Client: This site on a PAN domain-containing protein from Alphaproteobacteria mixes small hydrophobic side chains with acidic ones. How does a binder cover the greasy surface while satisfying the charges beside it?

The target is: MRRLFHGTWLAAGMAVFAVQAGAEEQHCRFYPKAGLIASAYDIVGAEACKAACVETEGCAAWSYTPHNFRPETGPGWCRLMAAVDEEVDDDRDYCGRL

My starting nanobody is: QVQLVESGGALVQPGGSLRLSCAASGFTSRIIDMRWYRQAPGKEREWVAGIFRKSDGTSYEDSVKGRFTISRDDARNTVYLQMNSLKPEDTAVYYCAALTVSPYGPARLETYWGQGTQVTVSS

The predicted pose of the binder on its target:
């Protein structure tokens, strides 16, 4: 005759995952396990370096060093790799895995 | 043969508008993004705007935001730069560029350049 809802003991199941965008940029530098798949010094922006990894067969990780004085608009160093040997914290660089 | 051919540069008065075109042909590599650069006499070439091939994401240098718009027509393999509210400091040779990755062998990231088109903003 009546509906009674007493699902109130979904206690603290508030583990809402903070869903971050897929390959979020973070400040780090990657060093490749077996050398670079490709690299270039004229890539503008970390997102372009990530996009280059997405479009490059065998690329699983990318590492980007921005321009010293114009980090958002200047040419930067993009490195693409199949595997990461070492990840290092870095104040300036960005890196990510696909 | 790989080519990027810019067109549409002209002399215009301050406050005027121009639309630049960059036609791409002969590419066998994957284009990752296409970009506009400019170079005023005696200055370094500077990036102006870019558009990603897959996401259509766009980005702009601060001094042109709100005035310039980059767009793409895939059917014509052409990128455009709509330039509004032109200022004398926009005077430069404008270059189109494409970042590519090779589909064969060891991957190579390469940037191809056009020959440029002159934009002059003067009374």

Consultant: It has to balance shape against polarity. Every structure and outcome here is a computed view of the interface, with no laboratory measurement behind it.

Client: How does Gly105Pro alter the way the binder recognises the target?

Consultant: Predicted recognition improves, so this becomes the working design, the basis for the next step. Neither residue at this CDR3 position steadily touches the target, so contacts don't explain the gain. Proline may stiffen the loop.

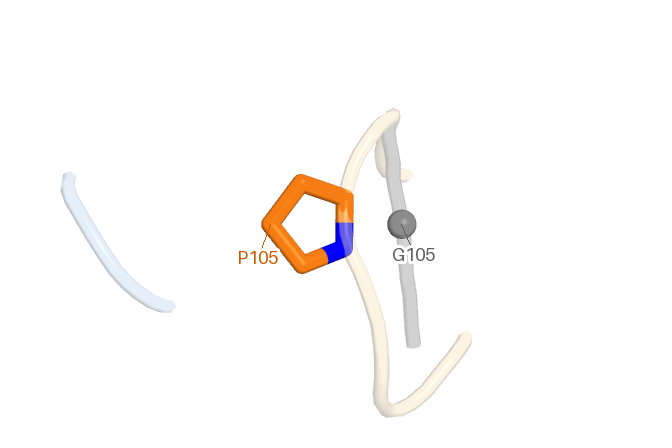
Gly105Pro, with the old side chain gray and the new orange; target residues, blue elsewhere, are too distant to draw. The close-ups each come from a single predicted structure, whose polar contacts are dashed; some don't hold up in repeat predictions, and the text doesn't count them.

Client: What is the net effect of Leu109Trp?

Consultant: A large predicted loss in binding. Leu109 in CDR3 rests against the target's strand residues Ala38, Ser39, Ala40 and Leu80. With tryptophan, no reliable complex emerges, probably because its rings are too bulky.

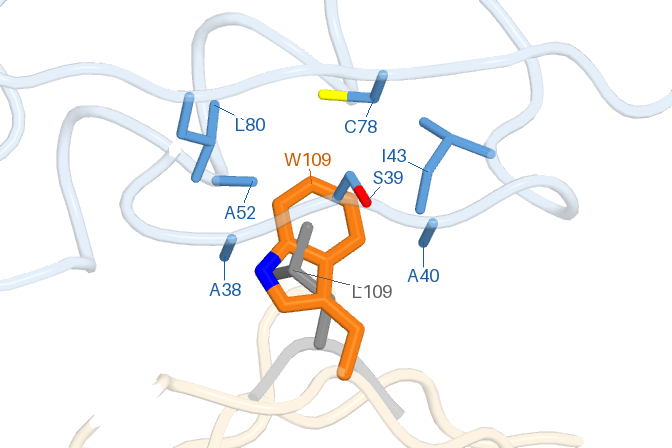
Leu109Trp among target residues including Ala38, Ser39, Ala40 and Leu80.

Client: Before I order Ala107Gly, does it hurt binding?

Consultant: Yes, predicted binding suffers badly. Ala107 in CDR3 only brushes the target's Ile37, Ala38 and Thr56, yet glycine leaves the binder's placement uncertain. Removing the methyl group may loosen the loop.

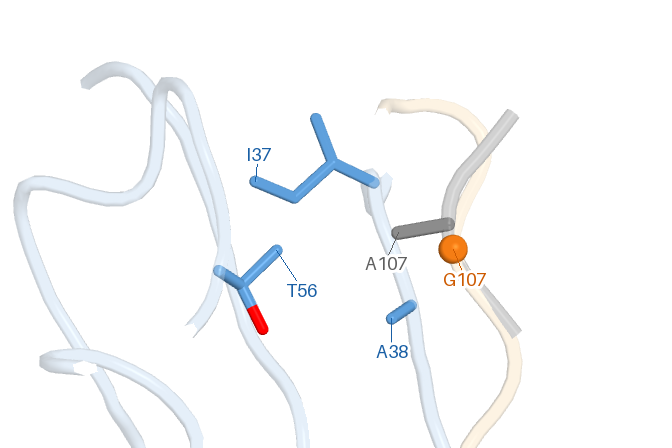
Ala107Gly beside target Ile37, Ala38 and Thr56.

Client: How does Thr111Asp affect recognition?

Consultant: Modelled recognition worsens sharply. Thr111 in CDR3 hydrogen-bonds to Asp42 in a target loop, whereas the variant has no convincing fit. The two carboxylates would plausibly repel each other.

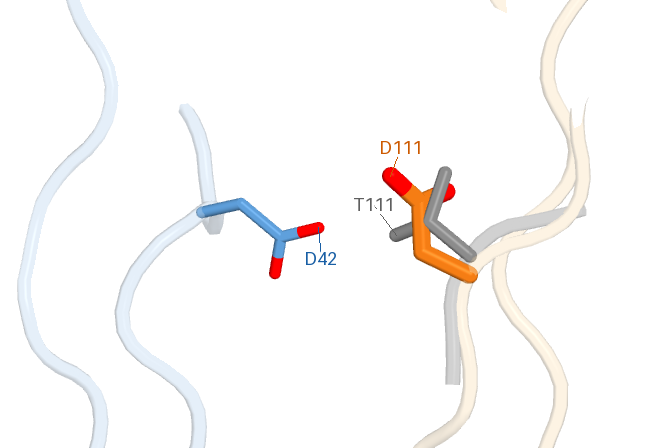
Thr111Asp, laid onto the earlier design's pose, near target Asp42.

Client: What does Arg35Trp do to binding overall?

Consultant: A heavy loss is predicted. In this working design, Arg35 of CDR1 merely grazes the target's Asp42, Ile43 and Val44, but with tryptophan the binder cannot be placed reliably. Such light contacts don't explain a loss this large.

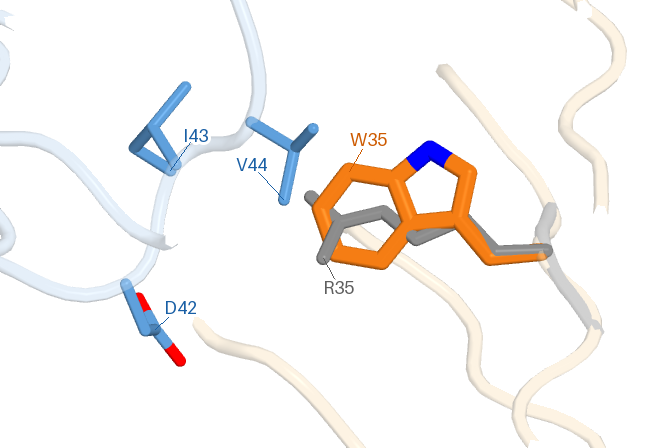
Arg35Trp, superimposed on the earlier pose, with target Asp42, Ile43 and Val44.

Client: Would ordering Arg30Tyr cost me binding?

Consultant: Yes, a great deal, by the prediction. Arg30 in CDR1 forms a salt bridge with the target's helix residue Glu55 and hydrogen-bonds to its backbone. Tyrosine lacks the positive charge, which may be why the complex becomes uncertain. The working design still carries only Gly105Pro.

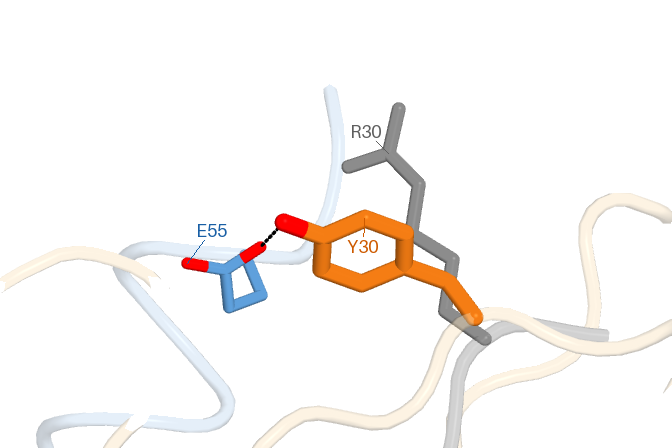
Arg30Tyr next to target Glu55.

Client: How does recognition respond to Pro103Val?

Consultant: It is predicted to improve, and the mutation joins the working design. Pro103 in CDR3 skims the target's Glu57, while valine makes no lasting contact. The contacts offer no explanation, though the loop may settle more easily without proline here.

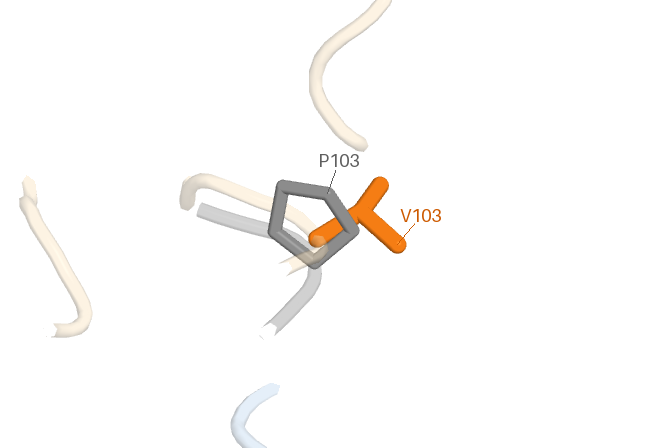
Pro103Val, with no target residue near enough to draw.

Client: What is the net result of Thr111Ser?

Consultant: A loss in computed binding, so threonine stays. Serine retains the hydrogen bond to the target's Asp42, which suggests that threonine's methyl group also matters, perhaps by orienting the hydroxyl.

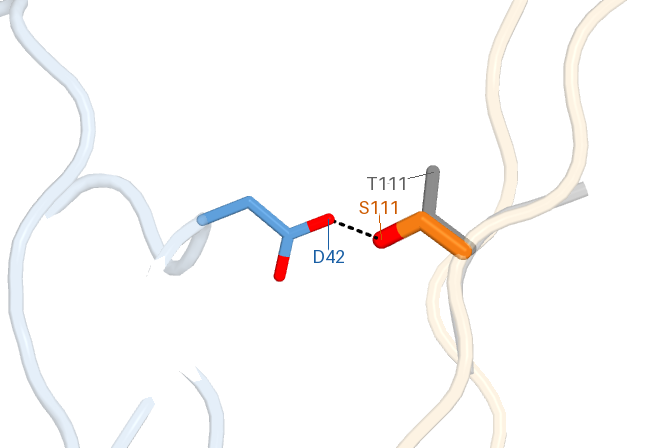
Thr111Ser beside target Asp42.

Client: Before Ala107Asn goes on the order sheet, does it hurt?

Consultant: Yes, binding is expected to suffer. Asparagine replaces alanine's light contacts with packing against the target's Thr56 and a hydrogen bond to its Glu57 backbone. However, binder Arg30 stops packing against target Glu55, and binder Leu109 loses target Leu80. The local gains seem to displace more useful contacts.

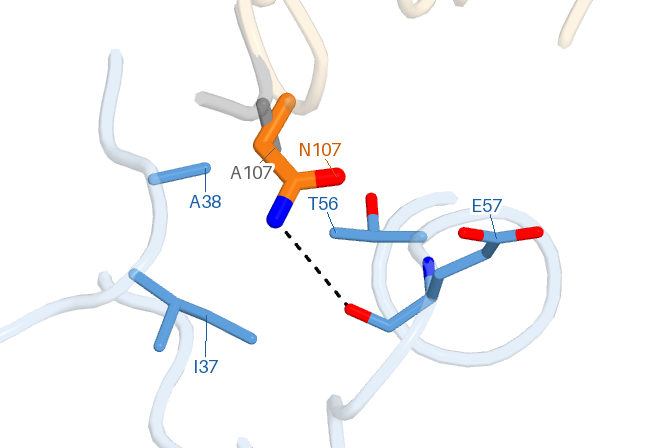
Ala107Asn with target Ile37, Ala38, Thr56 and Glu57.

Client: How does Arg35Leu change recognition?

Consultant: Predicted recognition becomes far poorer. In the present working design, Arg35 hydrogen-bonds to the backbone of target Asp42. Leucine's side chain cannot donate that bond, and no dependable arrangement appears.

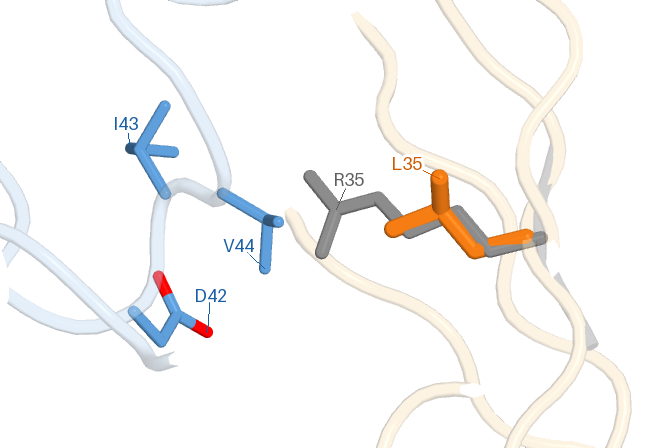
Arg35Leu, laid onto the earlier pose, near target Asp42, Ile43 and Val44.

Client: On balance, what does Thr111Arg do?

Consultant: It brings a large modelled loss. Arginine might seem a natural partner for the target's Asp42, but threonine's hydrogen bond gives way to an unresolved interface. The long side chain may not fit.

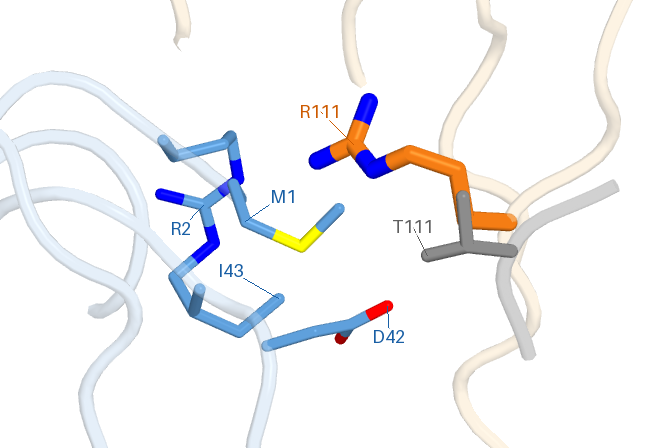
Thr111Arg with target Met1, Arg2, Asp42 and Ile43.

Client: If I order Arg35Ile, does binding suffer?

Consultant: Yes, severely, in the prediction. Isoleucine cannot reproduce arginine's bond to the backbone of target Asp42, and the binder finds no clear position. Hydrophobic bulk appears to be a poor substitute for polar reach.

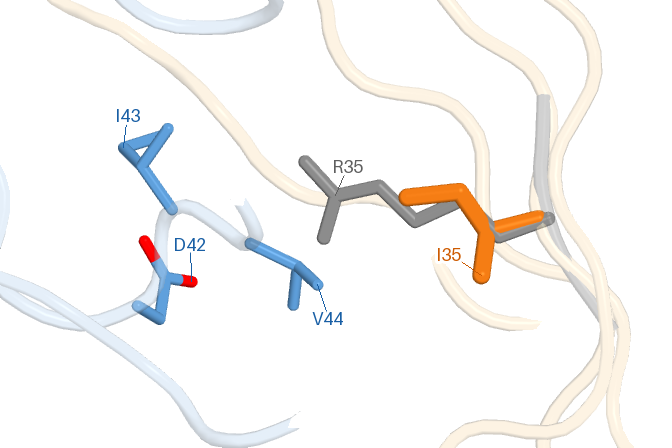
Arg35Ile, overlaid on the earlier pose, with target Asp42, Ile43 and Val44.

Client: What happens to recognition with Thr111Ile?

Consultant: Computed recognition worsens greatly. Isoleucine is branched like threonine, but lies against the target's Asp42 without a hydrogen bond. Binder Arg30 also loses its packing against target Glu55, as does binder Leu109 against target Ser39. Branching alone seems insufficient, and the working design stays Gly105Pro/Pro103Val.

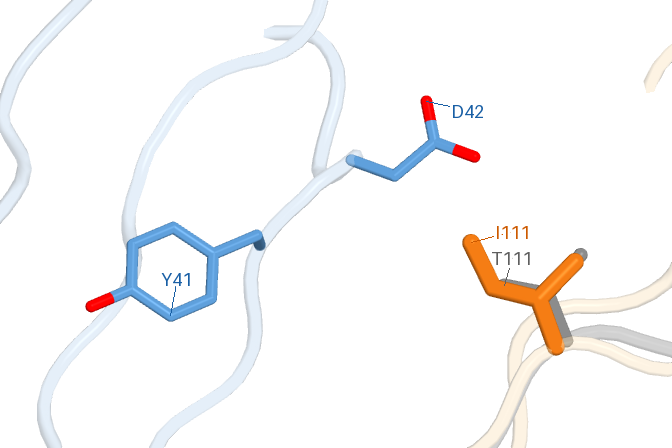
Thr111Ile beside target Tyr41 and Asp42.

Client: What is the net effect of Phe52Ile?

Consultant: A large predicted gain in binding, and it is carried forward. Phe52 in CDR2 lies against the target's helix at Glu47, Ala48 and Ala51, while isoleucine keeps only Glu47. Reduced contact doesn't itself explain the gain, but a smaller side chain may let the binder seat better.

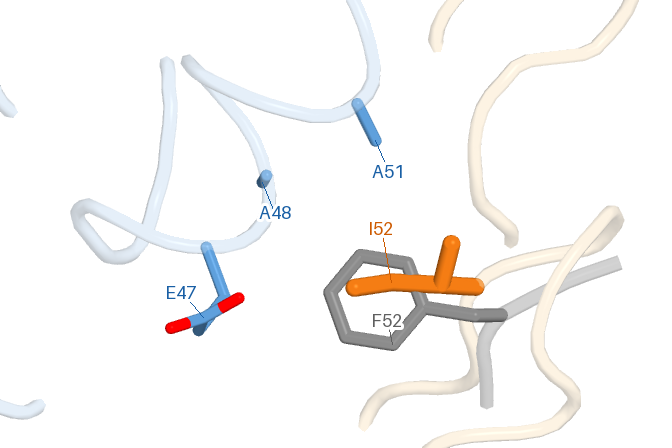
Phe52Ile facing target Glu47, Ala48 and Ala51.

Client: Before I add Arg53His to the order, is it harmful?

Consultant: No, it's predicted to be essentially neutral, and the working design keeps arginine. Arg53 in CDR2 forms a salt bridge with the target's Glu55, whereas histidine has no steady partner. That bridge may be dispensable because other binder residues also engage Glu55.

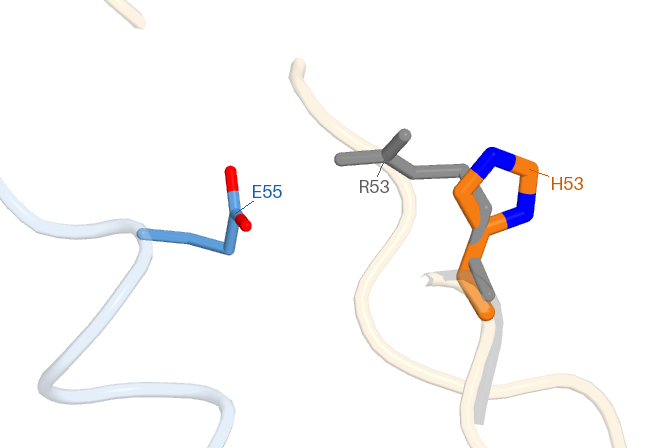
Arg53His near target Glu55.

Client: With Ile52 in the binder, how does Thr111Arg alter recognition?

Consultant: Predicted recognition again worsens sharply. Threonine still hydrogen-bonds to the target's Asp42, and arginine again yields no trustworthy complex. The CDR2 mutation apparently doesn't make this position more tolerant.

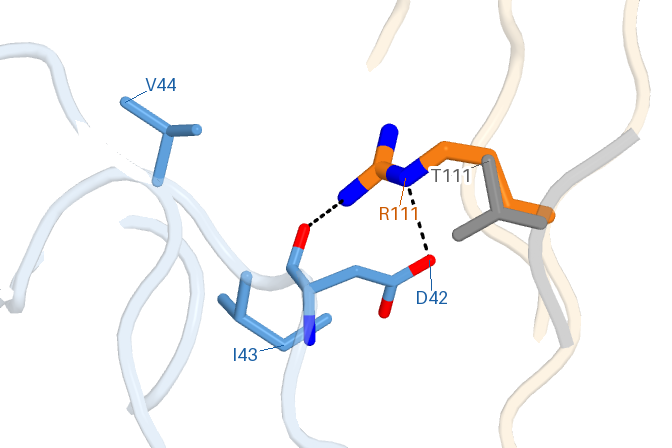
Thr111Arg with target Asp42, Ile43 and Val44.

Client: And the net effect of Arg35Trp on this working design?

Consultant: A large loss is expected. Arginine bonds to the backbone of target Asp42, while tryptophan leaves the docking uncertain. Its rigid rings probably cannot put a hydrogen-bond donor in the same spot.

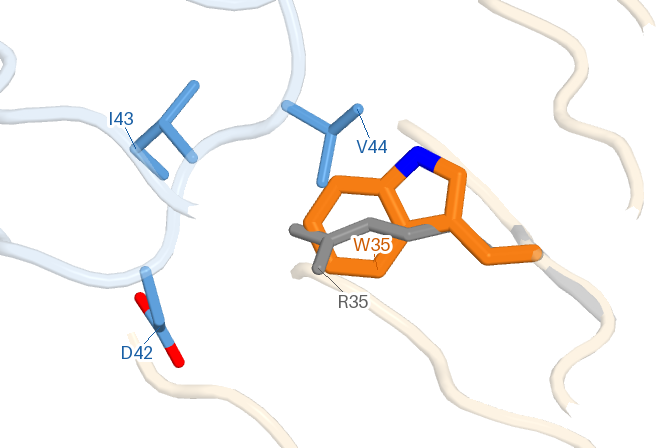
Arg35Trp, laid onto the earlier pose, beside target Asp42, Ile43 and Val44.

Client: Would Ile32His hurt binding if I ordered it?

Consultant: Yes, modelled binding falls steeply. Ile32 in CDR1 nestles against the target's helix at Ala51, Ala52 and Glu55. Histidine gives no credible fit, perhaps because a flat, polar ring matches those alanines poorly.

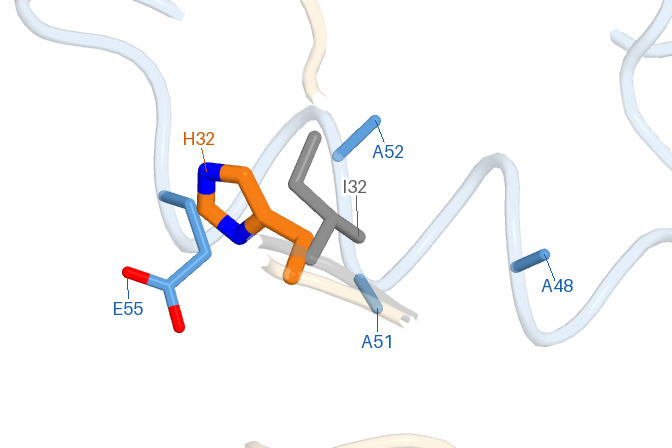
Ile32His with target Ala48, Ala51, Ala52 and Glu55.

Client: How does Leu109Gly affect recognition?

Consultant: It is predicted to worsen greatly. Glycine removes the side chain covering the target's Ala38, Ser39, Ala40 and Leu80, and the binder's position becomes unclear. Since tryptophan also fares badly, this patch seems to need a medium-sized hydrophobic group.

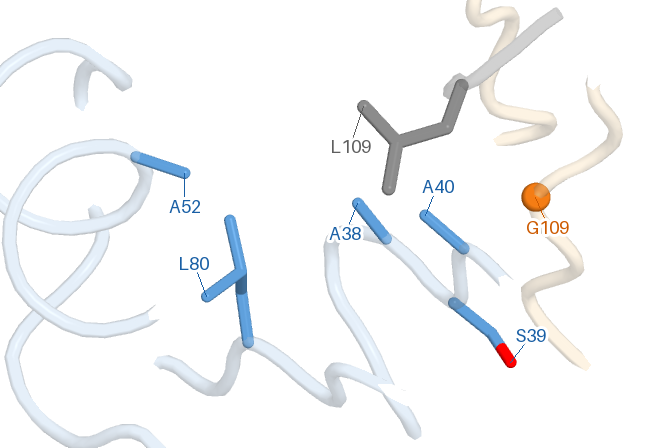
Leu109Gly with target Ala38, Ser39, Ala40, Ala52 and Leu80.

Client: Which design comes out best overall?

Consultant: Pro103Val/Gly105Pro/Phe52Ile, which is predicted to bind far better than the start and has a confidently modelled interface.

Its sequence is: QVQLVESGGALVQPGGSLRLSCAASGFTSRIIDMRWYRQAPGKEREWVAGIIRKSDGTSYEDSVKGRFTISRDDARNTVYLQMNSLKPEDTAVYYCAALTVSVYPPARLETYWGQGTQVTVSS

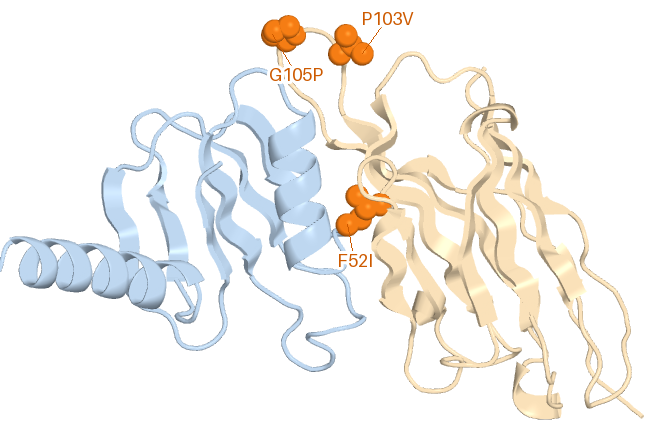
The final complex, with the target pale blue, the binder pale orange and the side chains that differ from the start as orange spheres.

Client: So what does this target want from a binder?

Consultant: The predictions favor moderately sized aliphatic side chains, with binder Ile32 and Ile52 on the target's helix and Leu109 on its strands. Around them, they favor well-placed polar partners: binder Arg30 for target Glu55, Arg35 for the backbone of target Asp42, and Thr111 for a further hydrogen bond to that aspartate. The salt bridge from binder Arg53 looks optional.

Within CDR3, they prefer Val103, Pro105 and Ala107, possibly for loop shape. The binder's Trp47, Glu61, Leu99 and Val101 also pack against the target, but no step tests them.

They argue against aromatic residues at binder positions 30, 32, 35, 52 and 109, glycine at 107 or 109, asparagine at 107, and every replacement tried for Arg35 or Thr111. An added contact or an opposite charge is no guarantee of stronger predicted binding, so judge each mutation by how the whole interface fits.